Sequence changes in a 90-residue minibinder against a bacterial carrier domain

The target was a carrier domain-containing protein from a Lachnospiraceae bacterium, and the sequence used may be one domain of it: MGEYNNMAQYTRDEIKEKTLKIIHNCVPELDGVEITESSVVNTDMGMDSMNFILVICKIEAEFDIKIPNRQWNRLRTFGQLVDAIEKYSKK

The starting minibinder, which served as the first parent sequence, was: SLLDDLEEAIELLKDGVIKYPKYEVLAESYVAFRAIEDAVEEGEADWKEASKVLDGLWEIIEAIGVPKDLEELKKEFKVVKDKVKEKANQ

Predicted starting complex, target first:
Amino acid sequence: MGEYNNMAQYTRDEIKEKTLKIIHNCVPELDGVEITESSVVNTDMGMDSMNFILVICKIEAEFDIKIPNRQWNRLRTFGQLVDAIEKYSKK
Amino acid sequence: SLLDDLEEAIELLKDGVIKYPKYEVLAESYVAFRAIEDAVEEGEADWKEASKVLDGLWEIIEAIGVPKDLEELKKEFKVVKDKVKEKANQ
Repeated sequence: MGEYNNMAQYTRDEIKEKTLKIIHNCVPELDGVEITESSVVNTDMGMDSMNFILVICKIEAEFDIKIPNRQWNRLRTFGQLVDAIEKYSKK
Repeated sequence: SLLDDLEEAIELLKDGVIKYPKYEVLAESYVAFRAIEDAVEEGEADWKEASKVLDGLWEIIEAIGVPKDLEELKKEFKVVKDKVKEKANQ
């Protein structure tokens, strides 16, 4: 019987893929829009504050992490979001 | 402790936001609880302002109700709200 490992690490590429899936599921208006590490993913791409909160909640559930509220204002680009996920996934 | 109650309520709120994304009072409550938790951890809580915000959110919750599977969330919300109000009255 295998032991469940809920502390498994993801590569940066895996984090990007999972996070893009979450963003596209939450904000269908971004379907077909190329998102790069420099892309602004906060409110500037038509994402309202409720969609951003939903994205954060789904990220925290997907990766089993807690991103401190004071960091949310600093997550302007996709790359910064992925950086935060990497940081808080390491514990 | 208040931090323990906050963490329990925040977990329930996160699950509620995911399950009911159009239920705006849940997302607003999540932001408020997370902001209070951060302020408590930093020793900078404005208890009177926090109590005012939670009272307002509670009034909305009572007026519109919550889905049946969120009754535990409602109970934990009230526990935190009452403790924050006690802090505000000190």

Carrier domains are small helical proteins that ferry intermediates on a flexible prosthetic arm. The site lay on the target's helices, at Met50, Ile53, Leu54, Cys57, Lys58, Glu60, Ala61, Asn69, Arg70 and Trp72, and on the loop formed by Ile65, Lys66, Ile67 and Pro68. It therefore combined a greasy patch with a charged rim.

In the starting complex, helix 1 of the binder placed Lys14, Val17 and Ile18 around target Cys57, with Val17 also reaching target Leu54 and Ile18 reaching target Lys58. Pro21, in the loop that followed, lay against target Leu54. On helix 2, Ala27 and Val31 covered target Ile53, while Tyr30 touched target Cys57 and Trp72 and hydrogen-bonded to target Glu60. Further along, Arg34, Glu37, Asp38 and Glu42 met the charged and polar residues of the target. The structures and the verdicts on binding given here were all computed; nothing was measured in a laboratory. Each mutant was compared with the parent sequence of the moment, which was replaced only when a mutant was predicted to be better.

1. The swaps were valine 17 to tryptophan, alanine 27 to leucine, arginine 34 to tyrosine and aspartate 38 to threonine. In the parent sequence, Val17 touched target Leu54 and Cys57, and Ala27 touched target Ile53. Arg34 formed a salt bridge with target Glu60, lay against target Lys66 and Asn69, and hydrogen-bonded to the backbone of target Ile67. Asp38 touched target Asn69 and hydrogen-bonded to the backbone of target Asn69 and Arg70. Per the model, the four swaps together probably impaired recognition of the target, and severely. The parent sequence was kept. The mutant had no placement reliable enough to show new contacts. Loss of the positive charge opposite target Glu60 may have contributed.

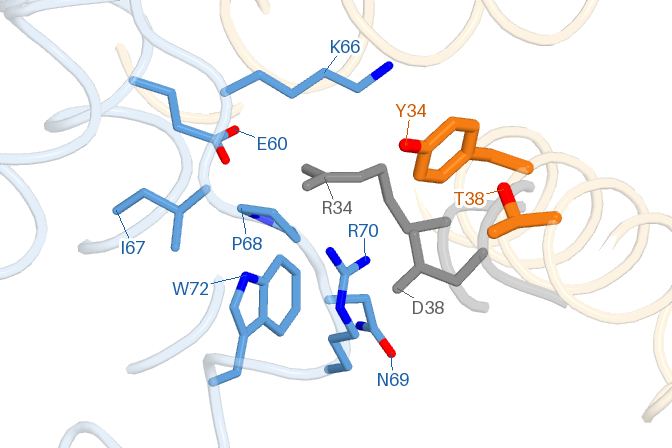
Arginine 34 to tyrosine and aspartate 38 to threonine, laid onto the parent pose, with the old side chains in gray, the new ones in orange and target residues including Glu60, Lys66 and Asn69 in blue. The close-ups each come from a single predicted structure, whose polar contacts are dashed; the discussion ignores those that don't recur across predictions.

2. The swaps were lysine 14 to glutamate, valine 17 to alanine, arginine 34 to asparagine and glutamate 42 to alanine. Lys14 had rested on target Cys57, Val17 on target Leu54 and Cys57, and Arg34 had held target Glu60, Lys66, Asn69 and Ile67 as before. Glu42 had formed a salt bridge with target Arg70. The combination was worth a look because it was predicted to impair binding to the target by a wide margin, so the parent sequence stood. No dependable pose emerged from which to read its contacts. A plausible factor was charge, since neither Asn34 nor Ala42 could replace the salt bridge lost at its position.

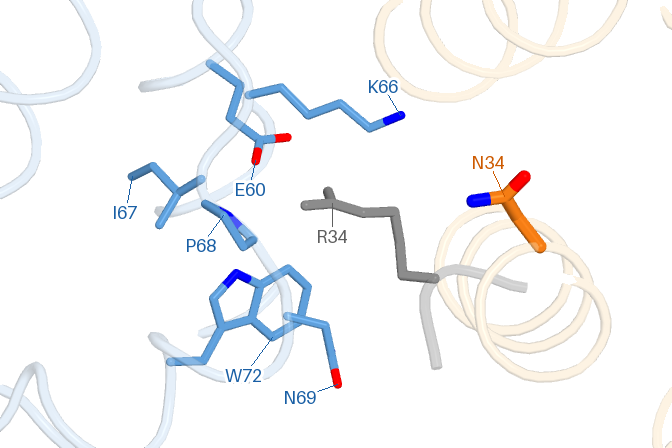
Arginine 34 to asparagine, laid onto the parent pose, near target Glu60, Lys66, Ile67 and Trp72.

3. The swaps were valine 17 to alanine, isoleucine 18 to tryptophan, glutamate 37 to valine and glutamate 42 to phenylalanine. Val17 had covered target Leu54 and Cys57, and Ile18 had covered target Cys57 and Lys58. Glu37 had paired with target Lys66, and Glu42 with target Arg70. Following these swaps, the target was predicted to be bound far worse than by the parent sequence, which was retained. The model gave no trustworthy arrangement of the new side chains. Removing two negative charges that faced positive target residues probably hurt, although the changes on helix 1 could not be separated from it.

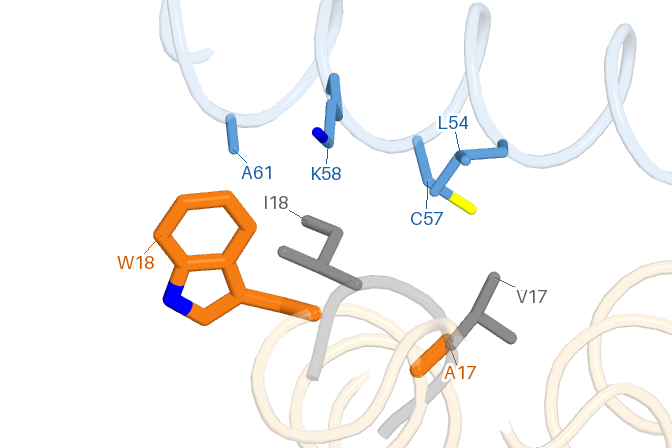
Isoleucine 18 to tryptophan and valine 17 to alanine, laid onto the parent pose, beside target Leu54, Cys57, Lys58 and Ala61.

4. The swaps were lysine 14 to asparagine and alanine 35 to leucine. Lys14 had lain against target Cys57, whereas Ala35 had only grazed target Asn69. For this mutant, binding to the target probably deteriorated, with a large predicted drop, and the parent sequence was not changed. The new contacts could not be assigned with any confidence. The old contacts were too modest to explain so large a loss, and the two swaps were not tested apart.

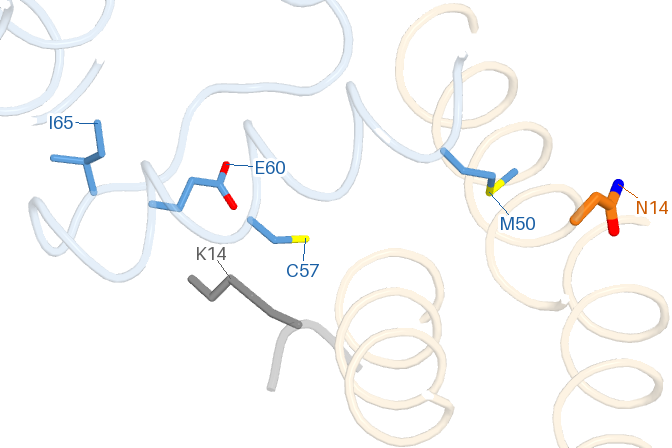
Lysine 14 to asparagine, laid onto the parent pose, with target Met50, Cys57, Glu60 and Ile65.

5. The swaps were valine 17 to leucine and arginine 34 to valine. Val17 had touched target Leu54 and Cys57. Arg34 had joined a salt bridge to target Glu60 with contacts to target Lys66 and Asn69 and a hydrogen bond to the backbone of target Ile67. By the model's reckoning, the mutant was a much weaker binder than the parent sequence, which remained in place. Its position on the target was left uncertain. Valine has neither charge nor a polar group in its side chain, so it could not have stood in for Arg34, which is the likelier source of the loss.

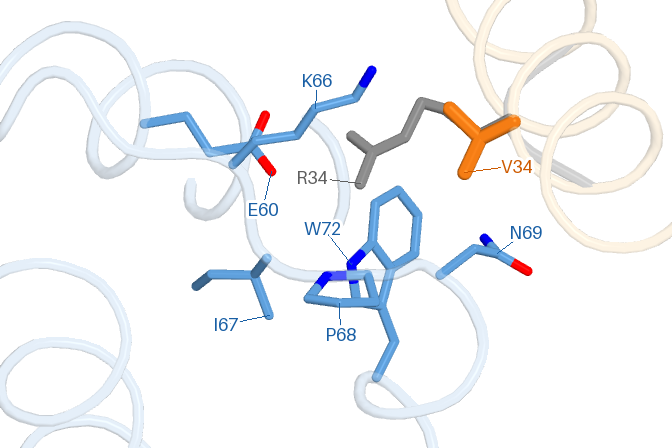
Arginine 34 to valine, laid onto the parent pose, near target Glu60, Lys66, Ile67 and Asn69.

6. The swaps were proline 21 to glycine, arginine 34 to tyrosine, aspartate 38 to leucine and glutamate 42 to aspartate. Pro21 had rested on target Leu54. Arg34 had bridged to target Glu60, Asp38 had hydrogen-bonded to the backbone of target Asn69 and Arg70, and Glu42 had paired with target Arg70. Per the model, this set of swaps probably impaired recognition of the target, again to a large degree, and the parent sequence was kept. The interface could not be resolved. Putting a greasy leucine where Asp38 had met polar partners was probably unfavorable, as was the lost charge at position 34.

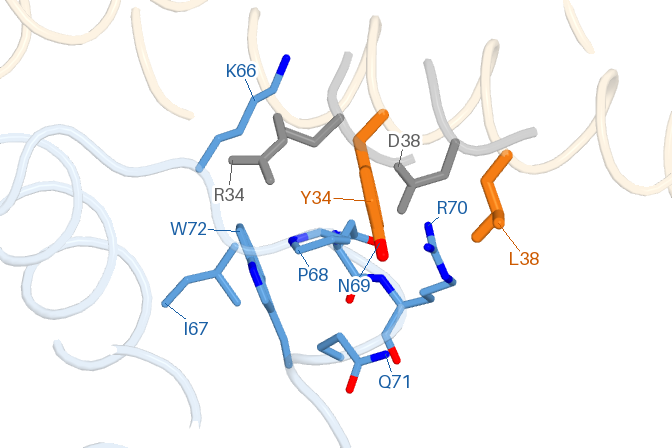
Arginine 34 to tyrosine and aspartate 38 to leucine, laid onto the parent pose, around target Lys66, Asn69, Arg70 and Trp72.

7. The swaps were valine 17 to threonine, proline 21 to glycine, aspartate 38 to lysine and glutamate 42 to arginine. Val17 had touched target Leu54 and Cys57, and Pro21 had touched target Leu54. Asp38 had hydrogen-bonded to the backbone of target Asn69 and Arg70, while Glu42 had formed its salt bridge with target Arg70. The mutant was worth a look because it was predicted to impair binding to the target heavily; the parent sequence went forward unaltered. No firm pose was available. The likely problem was repulsion, since two acidic residues near target Arg70 had become basic.

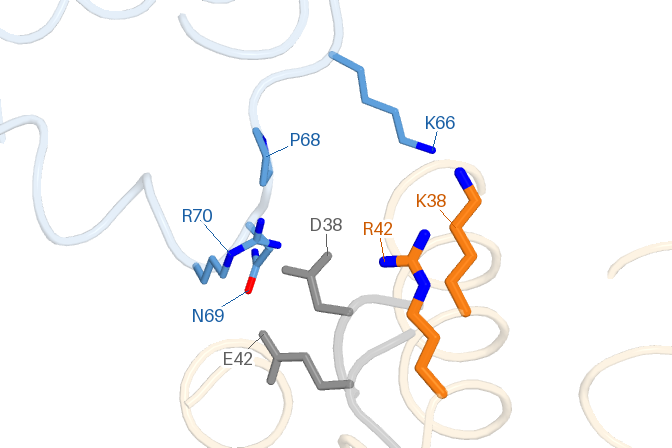
Aspartate 38 to lysine and glutamate 42 to arginine, laid onto the parent pose, with target Lys66, Pro68, Asn69 and Arg70.

8. The swaps were tyrosine 23 to asparagine and alanine 35 to lysine. Tyr23, in the loop between helices 1 and 2, had no lasting contact with the target, and Ala35 only grazed target Asn69. Following the two swaps, the target was predicted to be bound better than by the parent sequence, so both were carried forward. Asn23 came just within reach of target Met50, and Lys35 still only grazed target Asn69. Elsewhere, Arg34 gained contact with target Trp72, Glu37 lay more closely on target Lys66, and Asp38 gained a salt bridge with target Arg70. These gains may have helped, but neither swap could be credited alone.

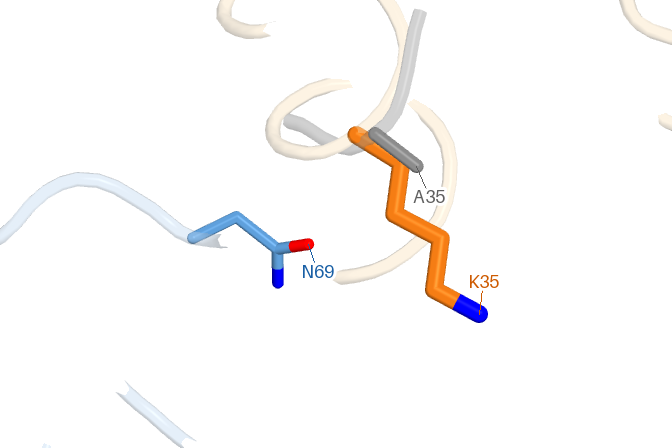
Alanine 35 to lysine, with target Asn69.

9. The swaps were aspartate 4 to glutamate, lysine 14 to arginine, isoleucine 64 to threonine and glutamate 71 to lysine. Lys14 had touched target Cys57; the other three residues had no steady contact with the target. For this mutant, binding to the target probably improved, and all four swaps entered the parent sequence. Arg14 kept target Cys57 and added both contact and a salt bridge with target Glu60, while positions 4, 64 and 71 stayed clear of the target. The new charge pairing was a reasonable explanation, though the remaining swaps were never separated from it.

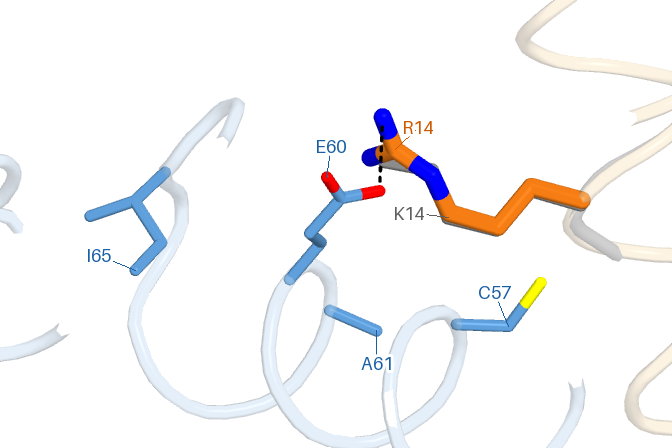
Lysine 14 to arginine, with target Cys57, Glu60, Ala61 and Ile65.

10. The swaps were arginine 14 to phenylalanine and isoleucine 18 to valine. Arg14 had touched target Cys57 and formed a salt bridge with target Glu60, and Ile18 had covered target Cys57 and Lys58. By the model's reckoning, the mutant was a far weaker binder than the parent sequence, which was retained. Its contacts could not be read reliably. Phenylalanine is uncharged and could not have paired with target Glu60, which probably mattered, but the trimmed side chain at position 18 may also have played a part.

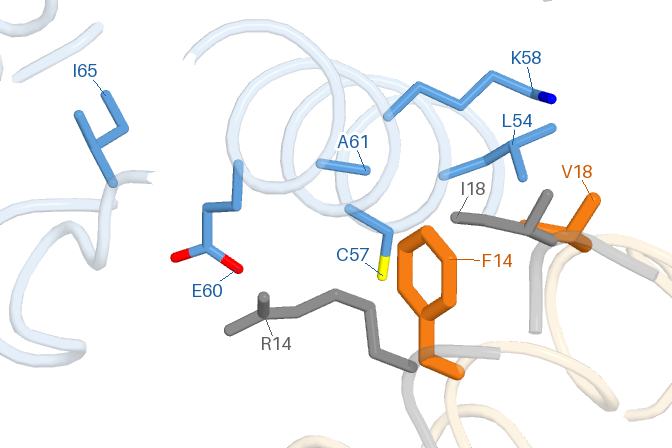
Arginine 14 to phenylalanine and isoleucine 18 to valine, near target Leu54, Cys57, Lys58 and Glu60.

11. The swaps were isoleucine 18 to arginine and glutamate 37 to glycine. Ile18 had covered target Cys57 and Lys58, and Glu37 had both touched and paired with target Lys66. Per the model, the two swaps probably impaired recognition of the target, with a large loss, and the parent sequence stayed as it was. The predicted placement was too unsure to interpret. Arg18 would have brought positive charge towards target Lys58, while Gly37 had no side chain to answer target Lys66; both effects were probably unfavorable.

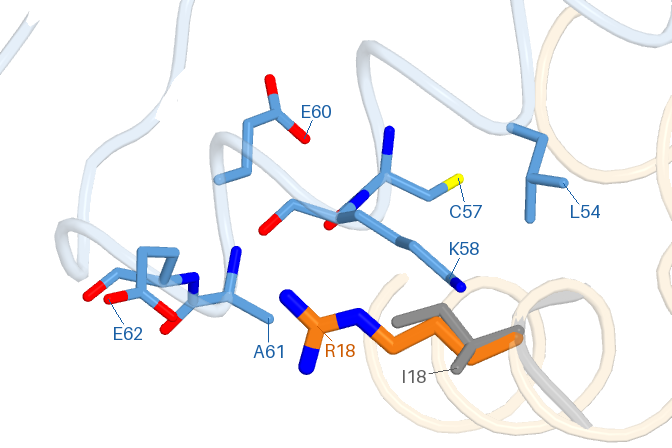
Isoleucine 18 to arginine, laid onto the parent pose, with target Cys57, Lys58, Glu60 and Glu62.

12. The swaps were arginine 14 to lysine, asparagine 23 to phenylalanine, arginine 34 to proline and glutamate 41 to aspartate. Arg14 had paired with target Glu60 and touched target Cys57, and Asn23 had come just within reach of target Met50. Arg34 had paired with target Glu60, touched target Lys66 and hydrogen-bonded to the backbone of target Ile67. Glu41 had no steady contact with the target. The mutant was worth a look because it was predicted to impair binding to the target drastically, and the parent sequence was kept. No new contact could be trusted. Proline 34 removed a charged side chain and tends to disturb a helix, so it was a likely contributor.

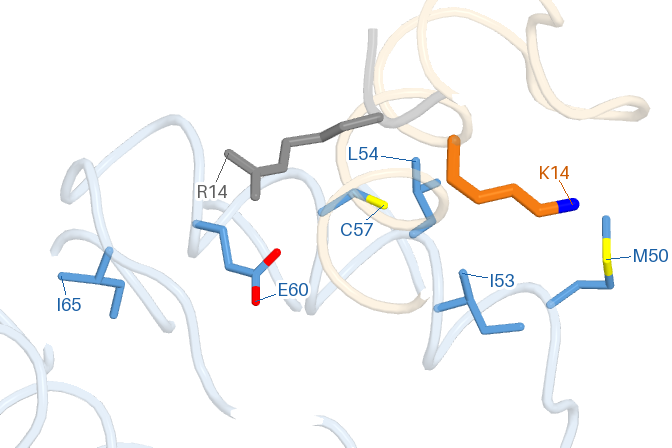
Arginine 14 to lysine, laid onto the parent pose, near target Met50, Cys57, Glu60 and Ile65.

13. The swaps were aspartate 15 to proline, on helix 1, and isoleucine 60 to leucine, on helix 3. Neither old residue had a steady contact with the target. Following these swaps, the target was predicted to be bound better than by the parent sequence, and both were carried forward. Pro15 and Leu60 also stayed clear of the target, while neighboring Arg14 gained contact with target Ala61. That small gain hardly accounted for the result, and the contacts did not show which swap was responsible.

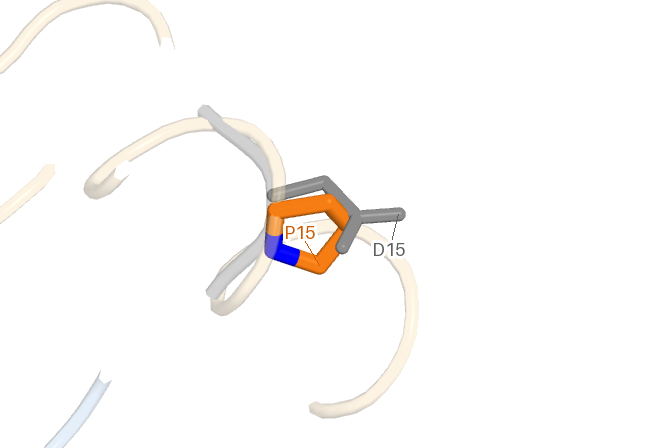
Aspartate 15 to proline, with no target residue close enough to be drawn.

14. The swaps were arginine 14 to isoleucine and valine 17 to isoleucine. Arg14 had touched target Cys57, Glu60 and Ala61 and paired with target Glu60, and Val17 had covered target Leu54 and Cys57. For this mutant, binding to the target probably deteriorated, and by a large margin, so the parent sequence was unchanged. Ile14 only brushed target Ala61, and Ile17 kept target Cys57 but not Leu54. Ile18 also lost target Cys57, and Asp38 lost target Pro68. The missing salt bridge to target Glu60 was a probable cause, although the swap at position 17 came with it.

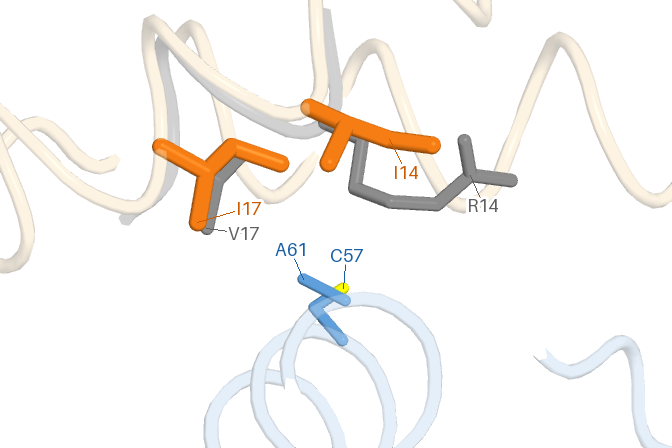
Arginine 14 to isoleucine and valine 17 to isoleucine, with the old binder laid onto the new pose, beside target Cys57 and Ala61.

15. The swaps were glutamate 7 to tyrosine and glutamate 11 to lysine, both on helix 1. Glu7 had formed a salt bridge with target Lys66, which Glu11 had only grazed. By the model's reckoning, the mutant was a much weaker binder than the parent sequence, which was retained. Tyr7 made only slight contact with target Lys66, and Lys11 made none that lasted. Asp38 gained contact with target Arg70 but lost target Pro68 and its hydrogen bond to the backbone of target Asn69. The loss of negative charge near target Lys66 probably contributed.

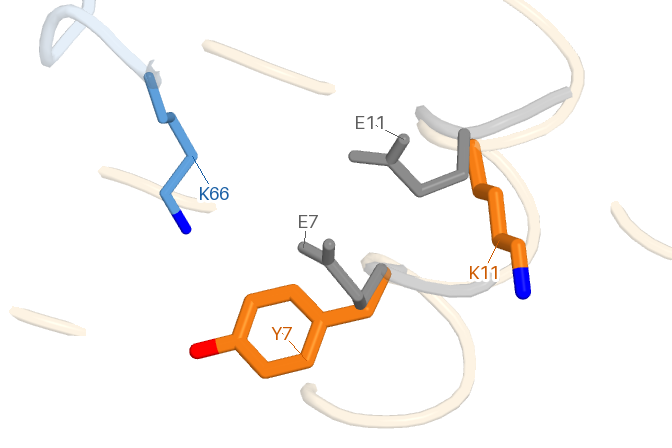
Glutamate 7 to tyrosine and glutamate 11 to lysine, with target Lys66.

16. The swaps were glutamate 7 to lysine and lysine 75 to asparagine. Glu7 had paired with target Lys66, and Lys75 had no steady contact with the target. Per the model, the pair of swaps probably impaired recognition of the target, and the parent sequence was kept. Lys7 set a like charge close to target Lys66, and Arg34 now did the same; Asn75 remained clear of the target. Repulsion around target Lys66 was the likeliest reason, though position 75 was not tested separately.

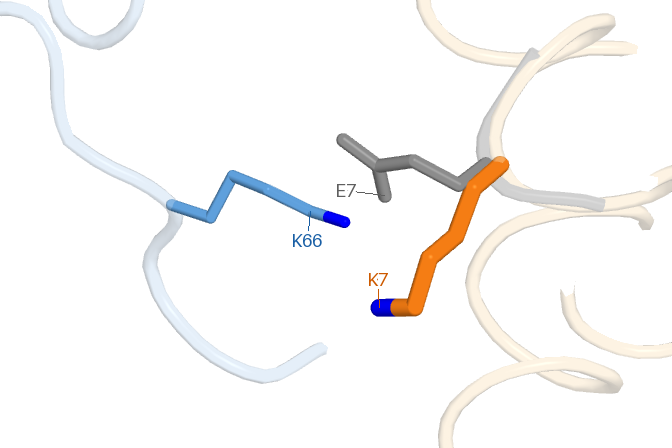
Glutamate 7 to lysine, with target Lys66.

17. The swaps were glutamate 7 to aspartate and asparagine 23 to tryptophan. Glu7 had paired with target Lys66, and Asn23 had come just within reach of target Met50. The mutant was worth a look because it was predicted to impair binding to the target severely, so the parent sequence did not change. There was no dependable pose to examine. Asp7 kept the charge on a shorter side chain and Trp23 was far bulkier than asparagine, but the contacts could not show which change did the harm.

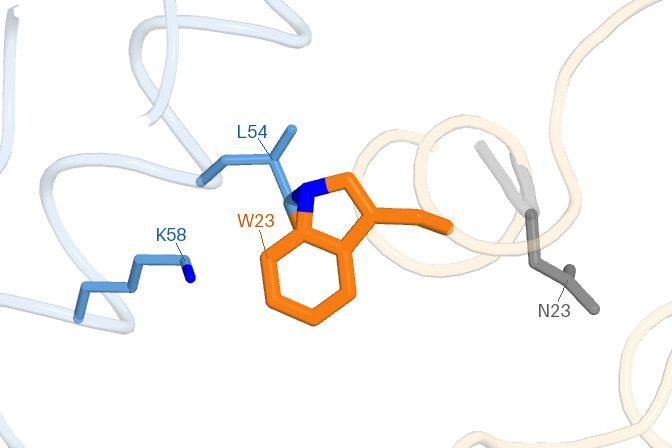
Asparagine 23 to tryptophan, with target Leu54 and Lys58.

The best design overall was the mutant from paragraph 13, which carried the swaps from paragraphs 8, 9 and 13 and was predicted to bind far better than the starting sequence: SLLEDLEEAIELLRPGVIKYPKNEVLAESYVAFRKIEDAVEEGEADWKEASKVLDGLWELIEATGVPKDLKELKKEFKVVKDKVKEKANQ

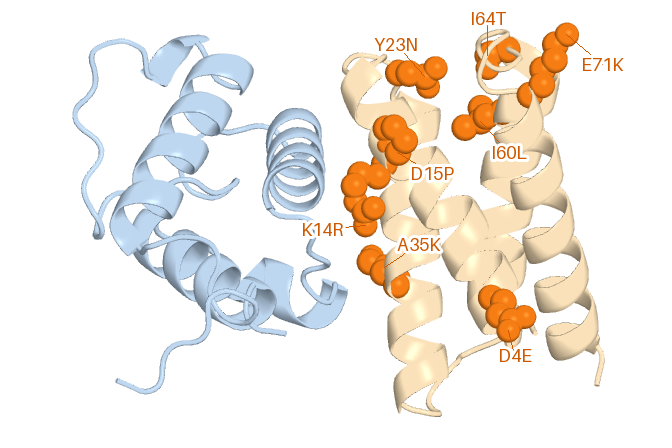
The whole final complex, with the target in pale blue, the binder in pale orange and the side chains that differ from the start as orange spheres.

What this target wants from a binder, as far as the predictions favor anything, was a compact greasy center framed by well-placed charges. At the center, Val17, Ile18, Pro21, Ala27 and Val31 covered target Met50, Ile53, Leu54, Cys57 and Lys58 between them, and Tyr30 joined contact with target Cys57 and Trp72 to a hydrogen bond with target Glu60. Every replacement tried at positions 17, 18, 21 and 27 belonged to a losing combination, including close relatives such as leucine or isoleucine at 17 and valine at 18. Keeping the original residues there was therefore the cautious choice, although none was tested alone.

Around that center, the predictions favored basic side chains facing target Glu60 and acidic ones facing target Lys66 and Arg70. Arginine suited positions 14 and 34, and no uncharged substitute at either was predicted to help. Glutamate suited positions 7, 37 and 42, and aspartate suited position 38, where it also reached the backbone of target Asn69 and Arg70. Shortening glutamate to aspartate at 7 or 42 also appeared only in losing sets, so charge alone may not be enough. Basic residues facing target Lys66 or Arg70 were best avoided, as were large aromatic residues at position 23. Finally, several swaps in the improved mutants lay away from the target, and their separate contributions remained unknown.